The surface this nanobody covers on its target, a YCII-related domain-containing protein from Micrococcales, is made of short stretches of helix and neighboring loops. Small side chains and exposed backbone lie beside acidic residues. Every structure here is a model, and designs are judged by computed predictions, with no affinity measured.

Target sequence: MSDDGRPSNLTSPDERTTSPTTDRYDESEDDMPEDDLPETVWFALQHSRGPTVPAGTAVADDPGIAEHYAFLRRRLAAGQLVAAGPLADEPGAGLTVLAVDTLDEAERLATRDDQSVVAGVLTVRVRPWRVVLRGSAR

Starting nanobody: QVQLVESGGGLVQAGGSLRLSCAASGIEVSKVNMAWYRQDPGKQRALVARIMTTGNIFYDDSVKGRFTISRDNAKNTVHLQMNSLKPEDTAVYYCNAYDSSARKAYWGQGTQVTVSS

Computed backbone of the complex, before any changes:
């Protein structure tokens, strides 16, 4: 499939050579980034305080925040949740990473399934995230 | 221009009832999420009840079973029926409308509820 909307065909300086020296534009040297990397795109959902939470009111104290945790549990049960949690430097801020197929699906889940967002308790920004490197640190 | 005007507040004895009303203009209450918030002196506003466009209703735990939020689409109003009132229900109550597609919230001016023991 589909190649996503982020082509990586631009030349990479990988110097592996797997072909004879008769043609420099062969497979060994000009598309290495695409050939070397499995294309994984996840979707980062960046949450912030929503407009129905008055200034000075903690988002955690709005009973609608429970709907955000219900949303996260549904994503976990569906096998779509990579990770989620509050961002420790800003009250009410959070990050959720989803493994779903398209930006449109991530947008629909983030803005229509998450009832905390529908209620205006949280607002969300959905960003496609190309996963170029993936470690195993704990 | 959206306006929300609350009414129905006042002084009532503990155990009594009040019915708050929120008259909306410039929006249709059937097409937005409607809510009641309360504010105690020196404190931040807190959600009391919310009715979503889907009809889903949420209450703060302290008012479940005593308060009922409802929507009258024909009169373009939202109500909060407040039964079994307690002195701790004393606060200014604000009507709120939230248009989730426009991501825009609107607030009324507030109405005082005072529950005497």
């Amino acid at each position: 499939m589909s190649d996503d909307g982020r082509p990586s065909n631009l030349t990479s300086p990988d110097e592996r050579t797997t072909s004879p020296t008769t043609d420099r534009y062969d497979e060994s040297e000009d598309d290495m980034p695409e050939d070397d990397l499995p294309e994984t795109v996840w979707f980062a959902l960046q949450h912030s305080r929503g407009p129905t939470v008055p200034a000075g009111t903690a988002v955690a104290d709005d009973p609608g925040i429970a709907e955000h945790y219900a949303f996260l549990r549904r994503r976990l049960a569906a096998g779509q949740l990579v990770a989620a949690g509050p961002l420790a430097d800003e009250p009410g801020a959070g990050l959720t990473v989803l493994a779903v197929d398209t930006l449109d699906e991530a947008e629909r889940l983030a803005t229509r399934d998450d009832q905390s967002v529908v209620a205006g308790v949280l607002t969300v920004r959905v960003r496609p995230w190309r996963v170029v490197l993936r470690g195993s640190a704990r | 221009q959206v306006q929300l005007v609350e009414s129905g507040g006042g002084l009532v004895q503990a155990g009594g009832s009040l019915r708050l009303s929120c008259a909306a203009s410039g929006i249709e209450v059937s097409k937005v999420n409607m809510a009641w918030y309360r504010q105690d002196p020196g404190k931040q506003r807190a959600l009391v009840a919310r009715i979503m466009t889907t009809g889903n209703i949420f209450y703060d735990d302290s008012v479940k079973g005593r308060f009922t939020i409802s929507r009258d689409n024909a009169k373009n109003t939202v109500h909060l029926q407040m039964n079994s009132l307690k002195p701790e229900d004393t606060a200014v109550y604000y009507c709120n409308a939230y248009d989730s597609s426009a991501r825009k919230a609107y607030w009324g001016q507030g109405t005082q509820v005072t529950v005497s023991s």

Numbering runs sequentially along each chain, without an antibody scheme. At the start, the binder's CDR loops reach the target around Pro51, Asp62, Glu67 and Val118, while its framework meets the Thr52–Thr57 stretch and Pro63. Each design makes replacements in the current lead, the best binder so far, and is compared with it.

Problem: Binder Asn33 in CDR1 hydrogen-bonds to the target's Val118 backbone. In CDR3, Ser100 rests on target Val118, Arg103 bonds to the Val124 backbone, and Ala105 grazes Pro51. What follows from Asn33→Trp, Ser100→Tyr, Arg103→Gln and Ala105→Leu?

Solution: The design ranks far lower and cannot be placed reliably on the target. Added bulk and disrupted hydrogen bonds are plausible causes, but no replacement can be singled out.

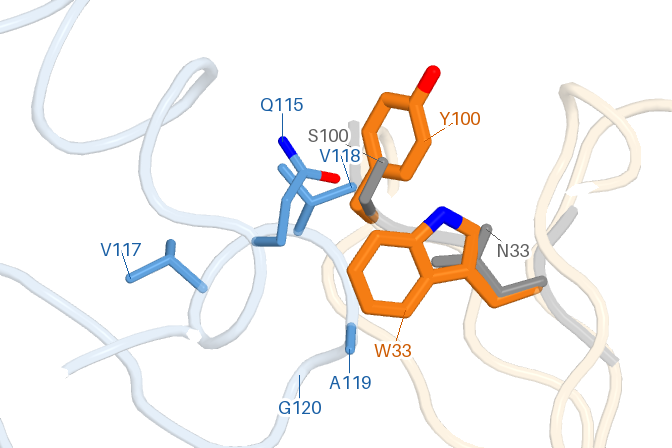
Asn33→Trp and Ser100→Tyr, overlaid on the lead's pose near target Val118 and Ala119, with old side chains gray, new ones orange and target residues blue. In every panel, a dashed line is a polar contact in that particular model; some don't hold up in repeat predictions, and the text doesn't count them.

Problem: Binder Tyr98 in CDR3 lies against target Pro51, Thr52, Val118, Ala119 and Gly120. How does Tyr98→Asp fare?

Solution: It is computed to be highly unfavorable, with no dependable pose. Aspartate probably cannot span these loops as the ring does, and its charge would be costly to bury.

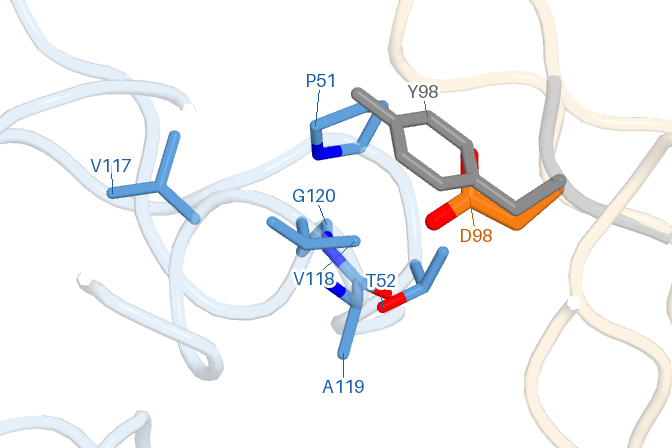
Tyr98→Asp, overlaid on the lead's pose near target Pro51, Thr52 and Val118–Gly120.

Problem: Binder Phe58 in CDR2 leans on target Glu67, while Tyr98, Arg103 and Ala105 sit as before. What about Phe58→Tyr, Tyr98→Leu, Arg103→Gly and Ala105→Leu?

Solution: This design ranks much worse, and its placement is uncertain. Losing the Tyr98 ring may again matter, though the other replacements could contribute.

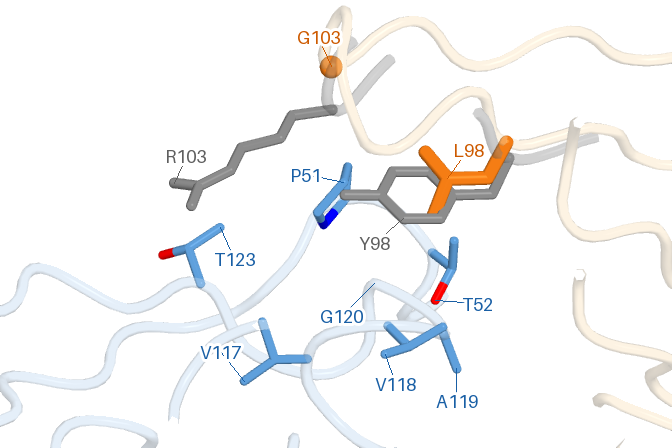
Tyr98→Leu and Arg103→Gly near target Pro51, Thr52, Val118 and Thr123.

Problem: In CDR2, binder Arg50 forms a salt bridge with target Asp62, and binder Met52 covers target Val118 and Ala119. What do Arg50→Gln and Met52→Tyr do?

Solution: Together they rank far lower, and the model settles on no clear pose. Neutral glutamine cannot form the salt bridge, and a rigid tyrosine may fit poorly where methionine bends.

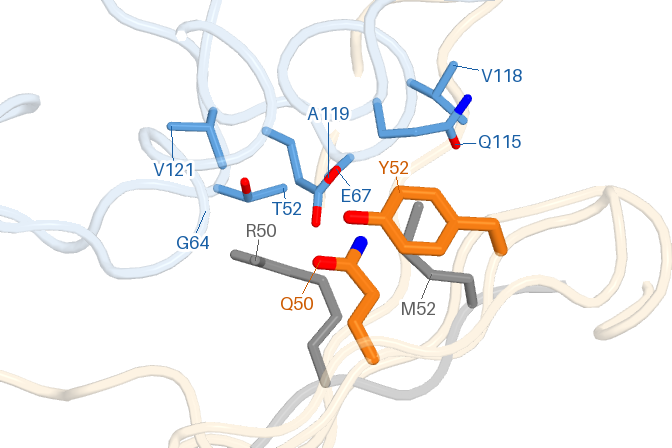
Arg50→Gln and Met52→Tyr near target Thr52, Glu67, Val118 and Ala119.

Problem: Neither binder Lys31 in CDR1 nor binder Asn56 in CDR2 touches the target consistently. Do Lys31→Asn and Asn56→Leu make a difference?

Solution: The design ranks higher and becomes the current lead. Asn31 makes no steady contact, but Leu56 now lies against target Glu67. Glutamate has a hydrocarbon stem that leucine can cover, which may explain the gain, although the replacements are not tested separately.

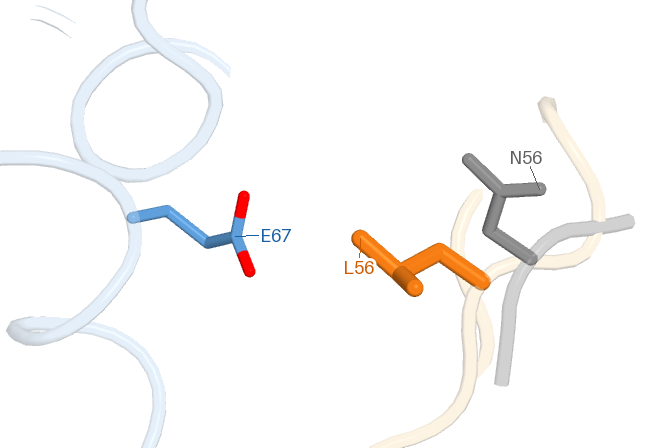
Asn56→Leu beside target Glu67.

Problem: Binder Arg103 still hydrogen-bonds to the target's Val124 backbone. What happens with Arg103→Ser alone?

Solution: The replacement is computed to be unfavorable, and no trustworthy pose emerges. Serine is probably too short to reach the backbone that arginine holds in this lead.

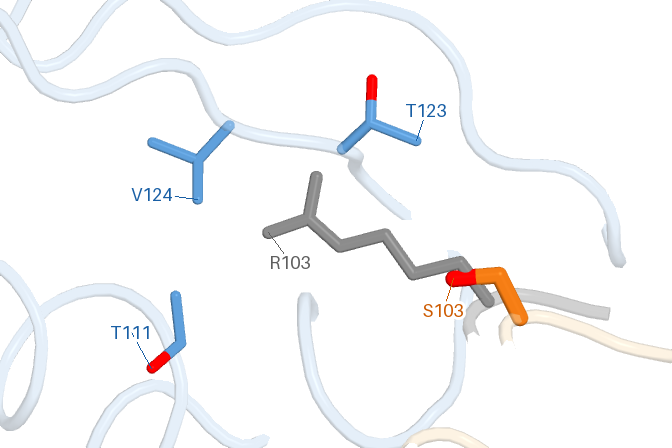
Arg103→Ser near target Thr111, Thr123 and Val124.

Problem: In the current lead, binder Phe58 sits against target Pro63, Gly64 and Glu67. Where does Phe58→Met rank?

Solution: Far higher, so methionine is carried forward. Met58 nestles against target Gly64. Glycine leaves the helix backbone exposed, and a flexible chain may follow that surface better than a ring. The contacts alone do not explain so large a gain.

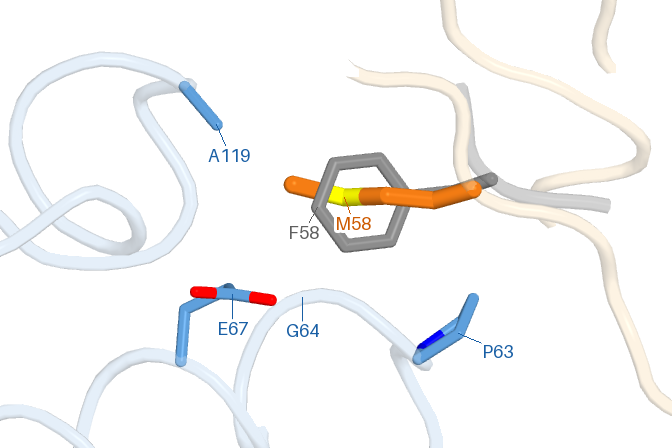
Phe58→Met near target Pro63, Gly64, Glu67 and Ala119.

Problem: Binder Arg50 now touches target Ala119 as well as pairing with Asp62, and binder Tyr59 in CDR2 brushes target Pro63. What comes of Arg50→Asn and Tyr59→Asp?

Solution: The pair ranks much worse. Asn50 loses the salt bridge and only skims target Ala119, Asp59 stays marginal at Pro63, and binder Met58 leaves Gly64. Binder framework residues Tyr37 and Arg45 gain contacts along the target's Thr52–Pro54 loop, without rescuing the design. Trading a positive charge for a negative one near target Asp62 is a likely cause.

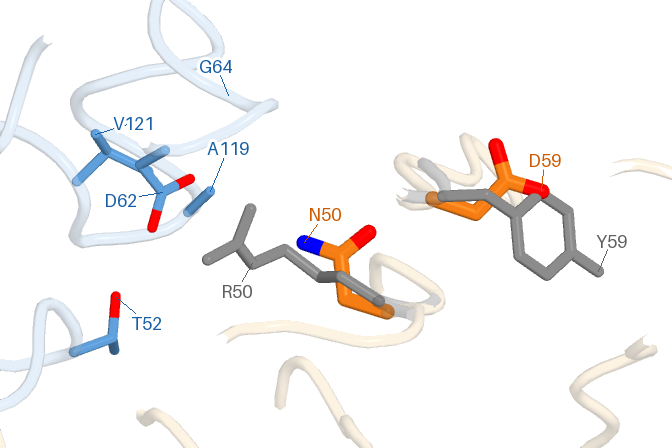
Arg50→Asn and Tyr59→Asp near target Thr52, Asp62, Gly64 and Ala119.

Problem: Binder Tyr98 spans target Pro51, Thr52, Ala119 and Gly120, and binder Ser100 rests on target Val118. How do Tyr98→Leu and Ser100→Tyr compare?

Solution: They are computed to be strongly unfavorable. Tyr100 keeps the contact with target Val118, but Leu98 reaches only Thr52. This suggests that hydrophobicity is not enough at binder position 98, where the ring bridges separate stretches of the target.

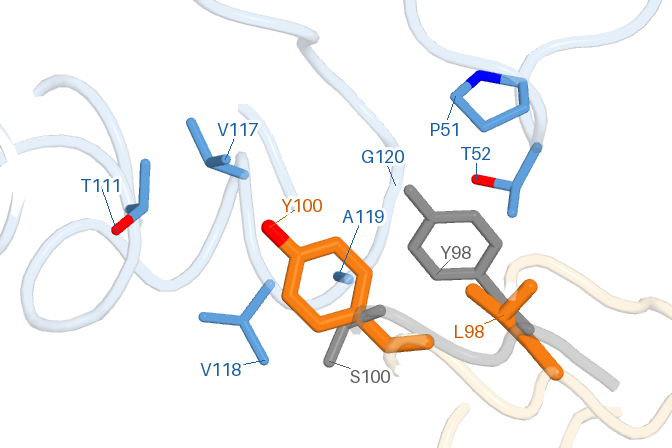
Tyr98→Leu and Ser100→Tyr near target Pro51, Thr52 and Val118–Gly120.

Problem: Binder Leu56 lies on target Glu67 and Gln115, Met58 on Gly64, and Ser100 on Val118, while Arg103 now only grazes Thr111. What is the effect of Leu56→Pro, Met58→Phe, Ser100→Asp and Arg103→Lys?

Solution: The design ranks far lower. Pro56 and Lys103 make no lasting target contact, Phe58 touches target Gly64 and Glu67, and Asp100 stays on Val118. Binder Tyr37 and Arg45 pick up target Pro54. Losing Leu56 and undoing the favorable Met58 probably both hurt.

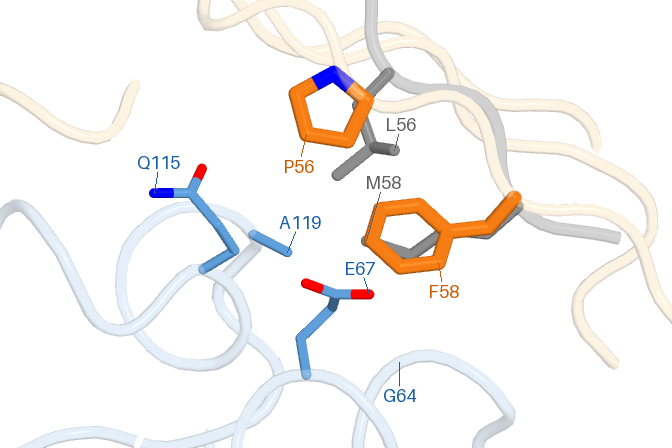
Leu56→Pro and Met58→Phe near target Gly64, Glu67, Gln115 and Ala119.

Problem: Binder Asn33 holds the target's Val118 backbone and Tyr98 bridges the loops, while Tyr59 and Arg103 lightly touch target Pro63 and Thr111, respectively. What about Asn33→Gly, Tyr59→Trp, Tyr98→Lys and Arg103→Gln?

Solution: The combination ranks far worse, with no convincing pose. Glycine has no side chain for the hydrogen bond, and lysine puts a charge in place of the ring. Either could be responsible.

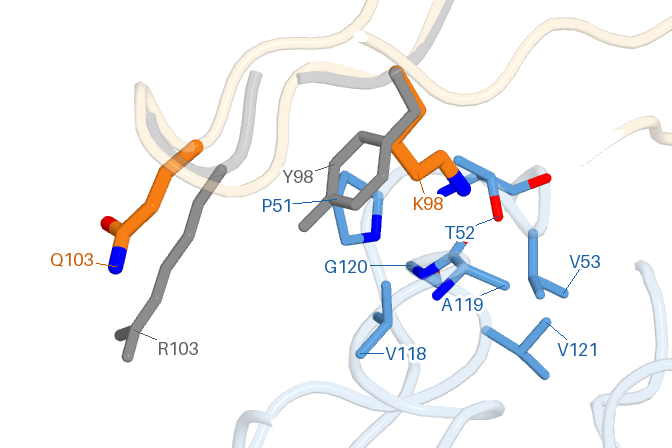
Tyr98→Lys and Arg103→Gln, overlaid on the lead's pose near target Pro51, Thr52 and Val118–Val121.

Problem: Binder Arg50 pairs with target Asp62, Leu56 covers Glu67 and Gln115, Tyr98 joins the loops, and Ser100 meets Val118. What results from Arg50→Leu, Leu56→Asn, Tyr98→Thr and Ser100→Tyr?

Solution: This is computed to be very unfavorable, and the binder's position is unresolved. Removing the charge, the leucine and the ring together probably leaves too little to anchor it.

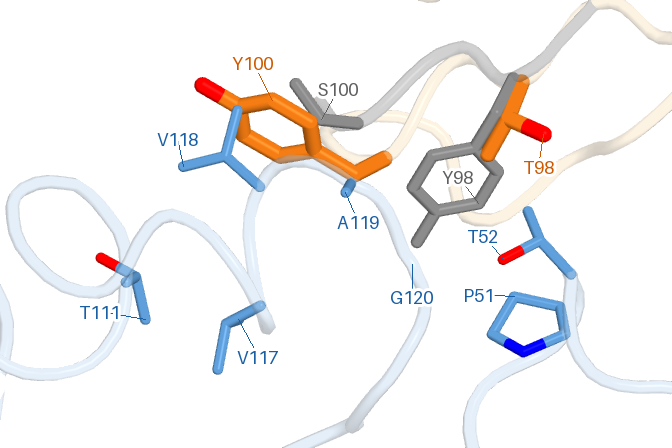
Tyr98→Thr and Ser100→Tyr, overlaid on the lead's pose near target Pro51, Thr52 and Val118–Gly120.

Problem: Binder Met52 covers target Val118 and Ala119, and Arg103 grazes Thr111. Binder Thr54 in CDR2 and Ala105 have no regular partner. How do Met52→Leu, Thr54→Asn, Arg103→Asn and Ala105→Gln fare?

Solution: The design ranks far higher and takes over as the current lead. Leu52 sits on target Ala119, Asn54 hydrogen-bonds to Gln115, and Gln105 bonds to the backbone of Pro51, which Asn103 just brushes. Binder Arg50 gives up target Ala119 for hydrogen bonds to Thr52's side chain and backbone, and binder Tyr37 meets target Pro54. The amides plausibly help by reaching polar groups, though the credit is shared. Arg103 may be dispensable here because its backbone bond had already lapsed.

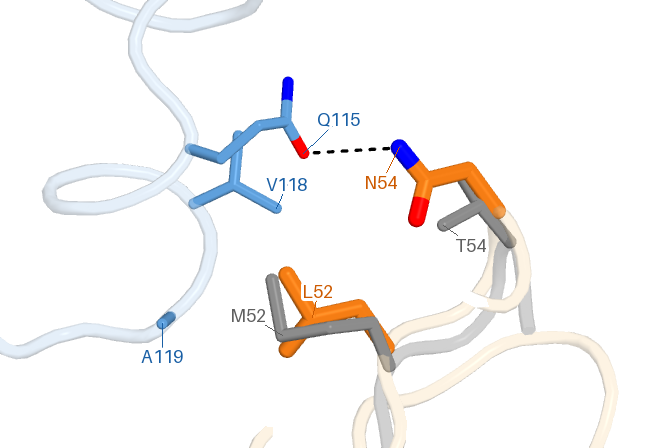
Met52→Leu and Thr54→Asn near target Gln115, Val118 and Ala119.

Problem: Binder Ser100 now has only a light touch on target Val118. What does Ser100→Pro do?

Solution: It ranks about the same, and the current lead stays. Pro100 presses more fully against target Val118, so extra nonpolar contact here seems to add little.

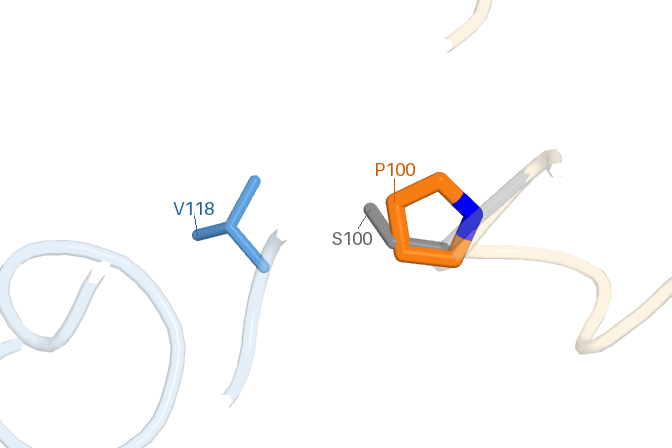
Ser100→Pro beside target Val118.

Problem: Binder Asn54 hydrogen-bonds to target Gln115, and Ser100 still skims Val118. What about Asn54→Gln with Ser100→Leu?

Solution: The ranking is essentially unchanged, and neither replacement is kept. Gln54 preserves the bond to target Gln115 and Leu100 rests on Val118, while binder Met58 loses Pro63. Either amide appears able to serve at binder position 54.

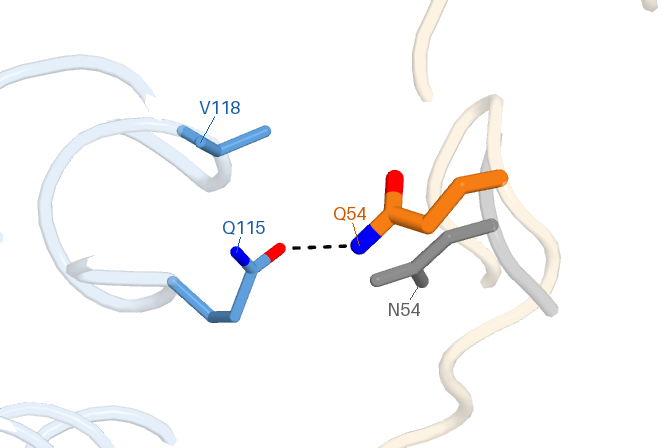
Asn54→Gln near target Gln115 and Val118.

The best design overall carries Lys31→Asn, Met52→Leu, Thr54→Asn, Asn56→Leu, Phe58→Met, Arg103→Asn and Ala105→Gln. It ranks far above the start, and its interface is predicted with confidence.

Final nanobody: QVQLVESGGGLVQAGGSLRLSCAASGIEVSNVNMAWYRQDPGKQRALVARILTNGLIMYDDSVKGRFTISRDNAKNTVHLQMNSLKPEDTAVYYCNAYDSSANKQYWGQGTQVTVSS

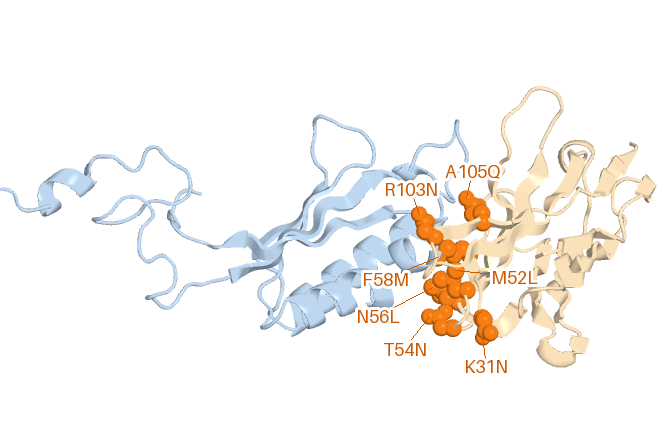
The final complex, with the target pale blue, the binder pale orange and side chains that differ from the start as orange spheres.

For this target, the predictions favor a broad aromatic at binder position 98, joining target Pro51 and Thr52 to Ala119 and Gly120, and a flexible methionine at 58 against the Gly64 helix. With evidence only from combined replacements, they also favor binder Arg50 opposite target Asp62, leucines at binder 52 and 56 over target Ala119 and Glu67, and amides at binder 33, 54 and 105 for the target's Val118 backbone, Gln115 and Pro51 backbone. Framework Tyr37, Gln44 and Leu47 of the binder complete the modelled interface.

Binder position 100 tolerates serine, proline or leucine, and what suits 103 seems to depend on its surroundings. The predictions argue against giving up the ring at 98, removing the positive charge at 50, or returning to phenylalanine at 58.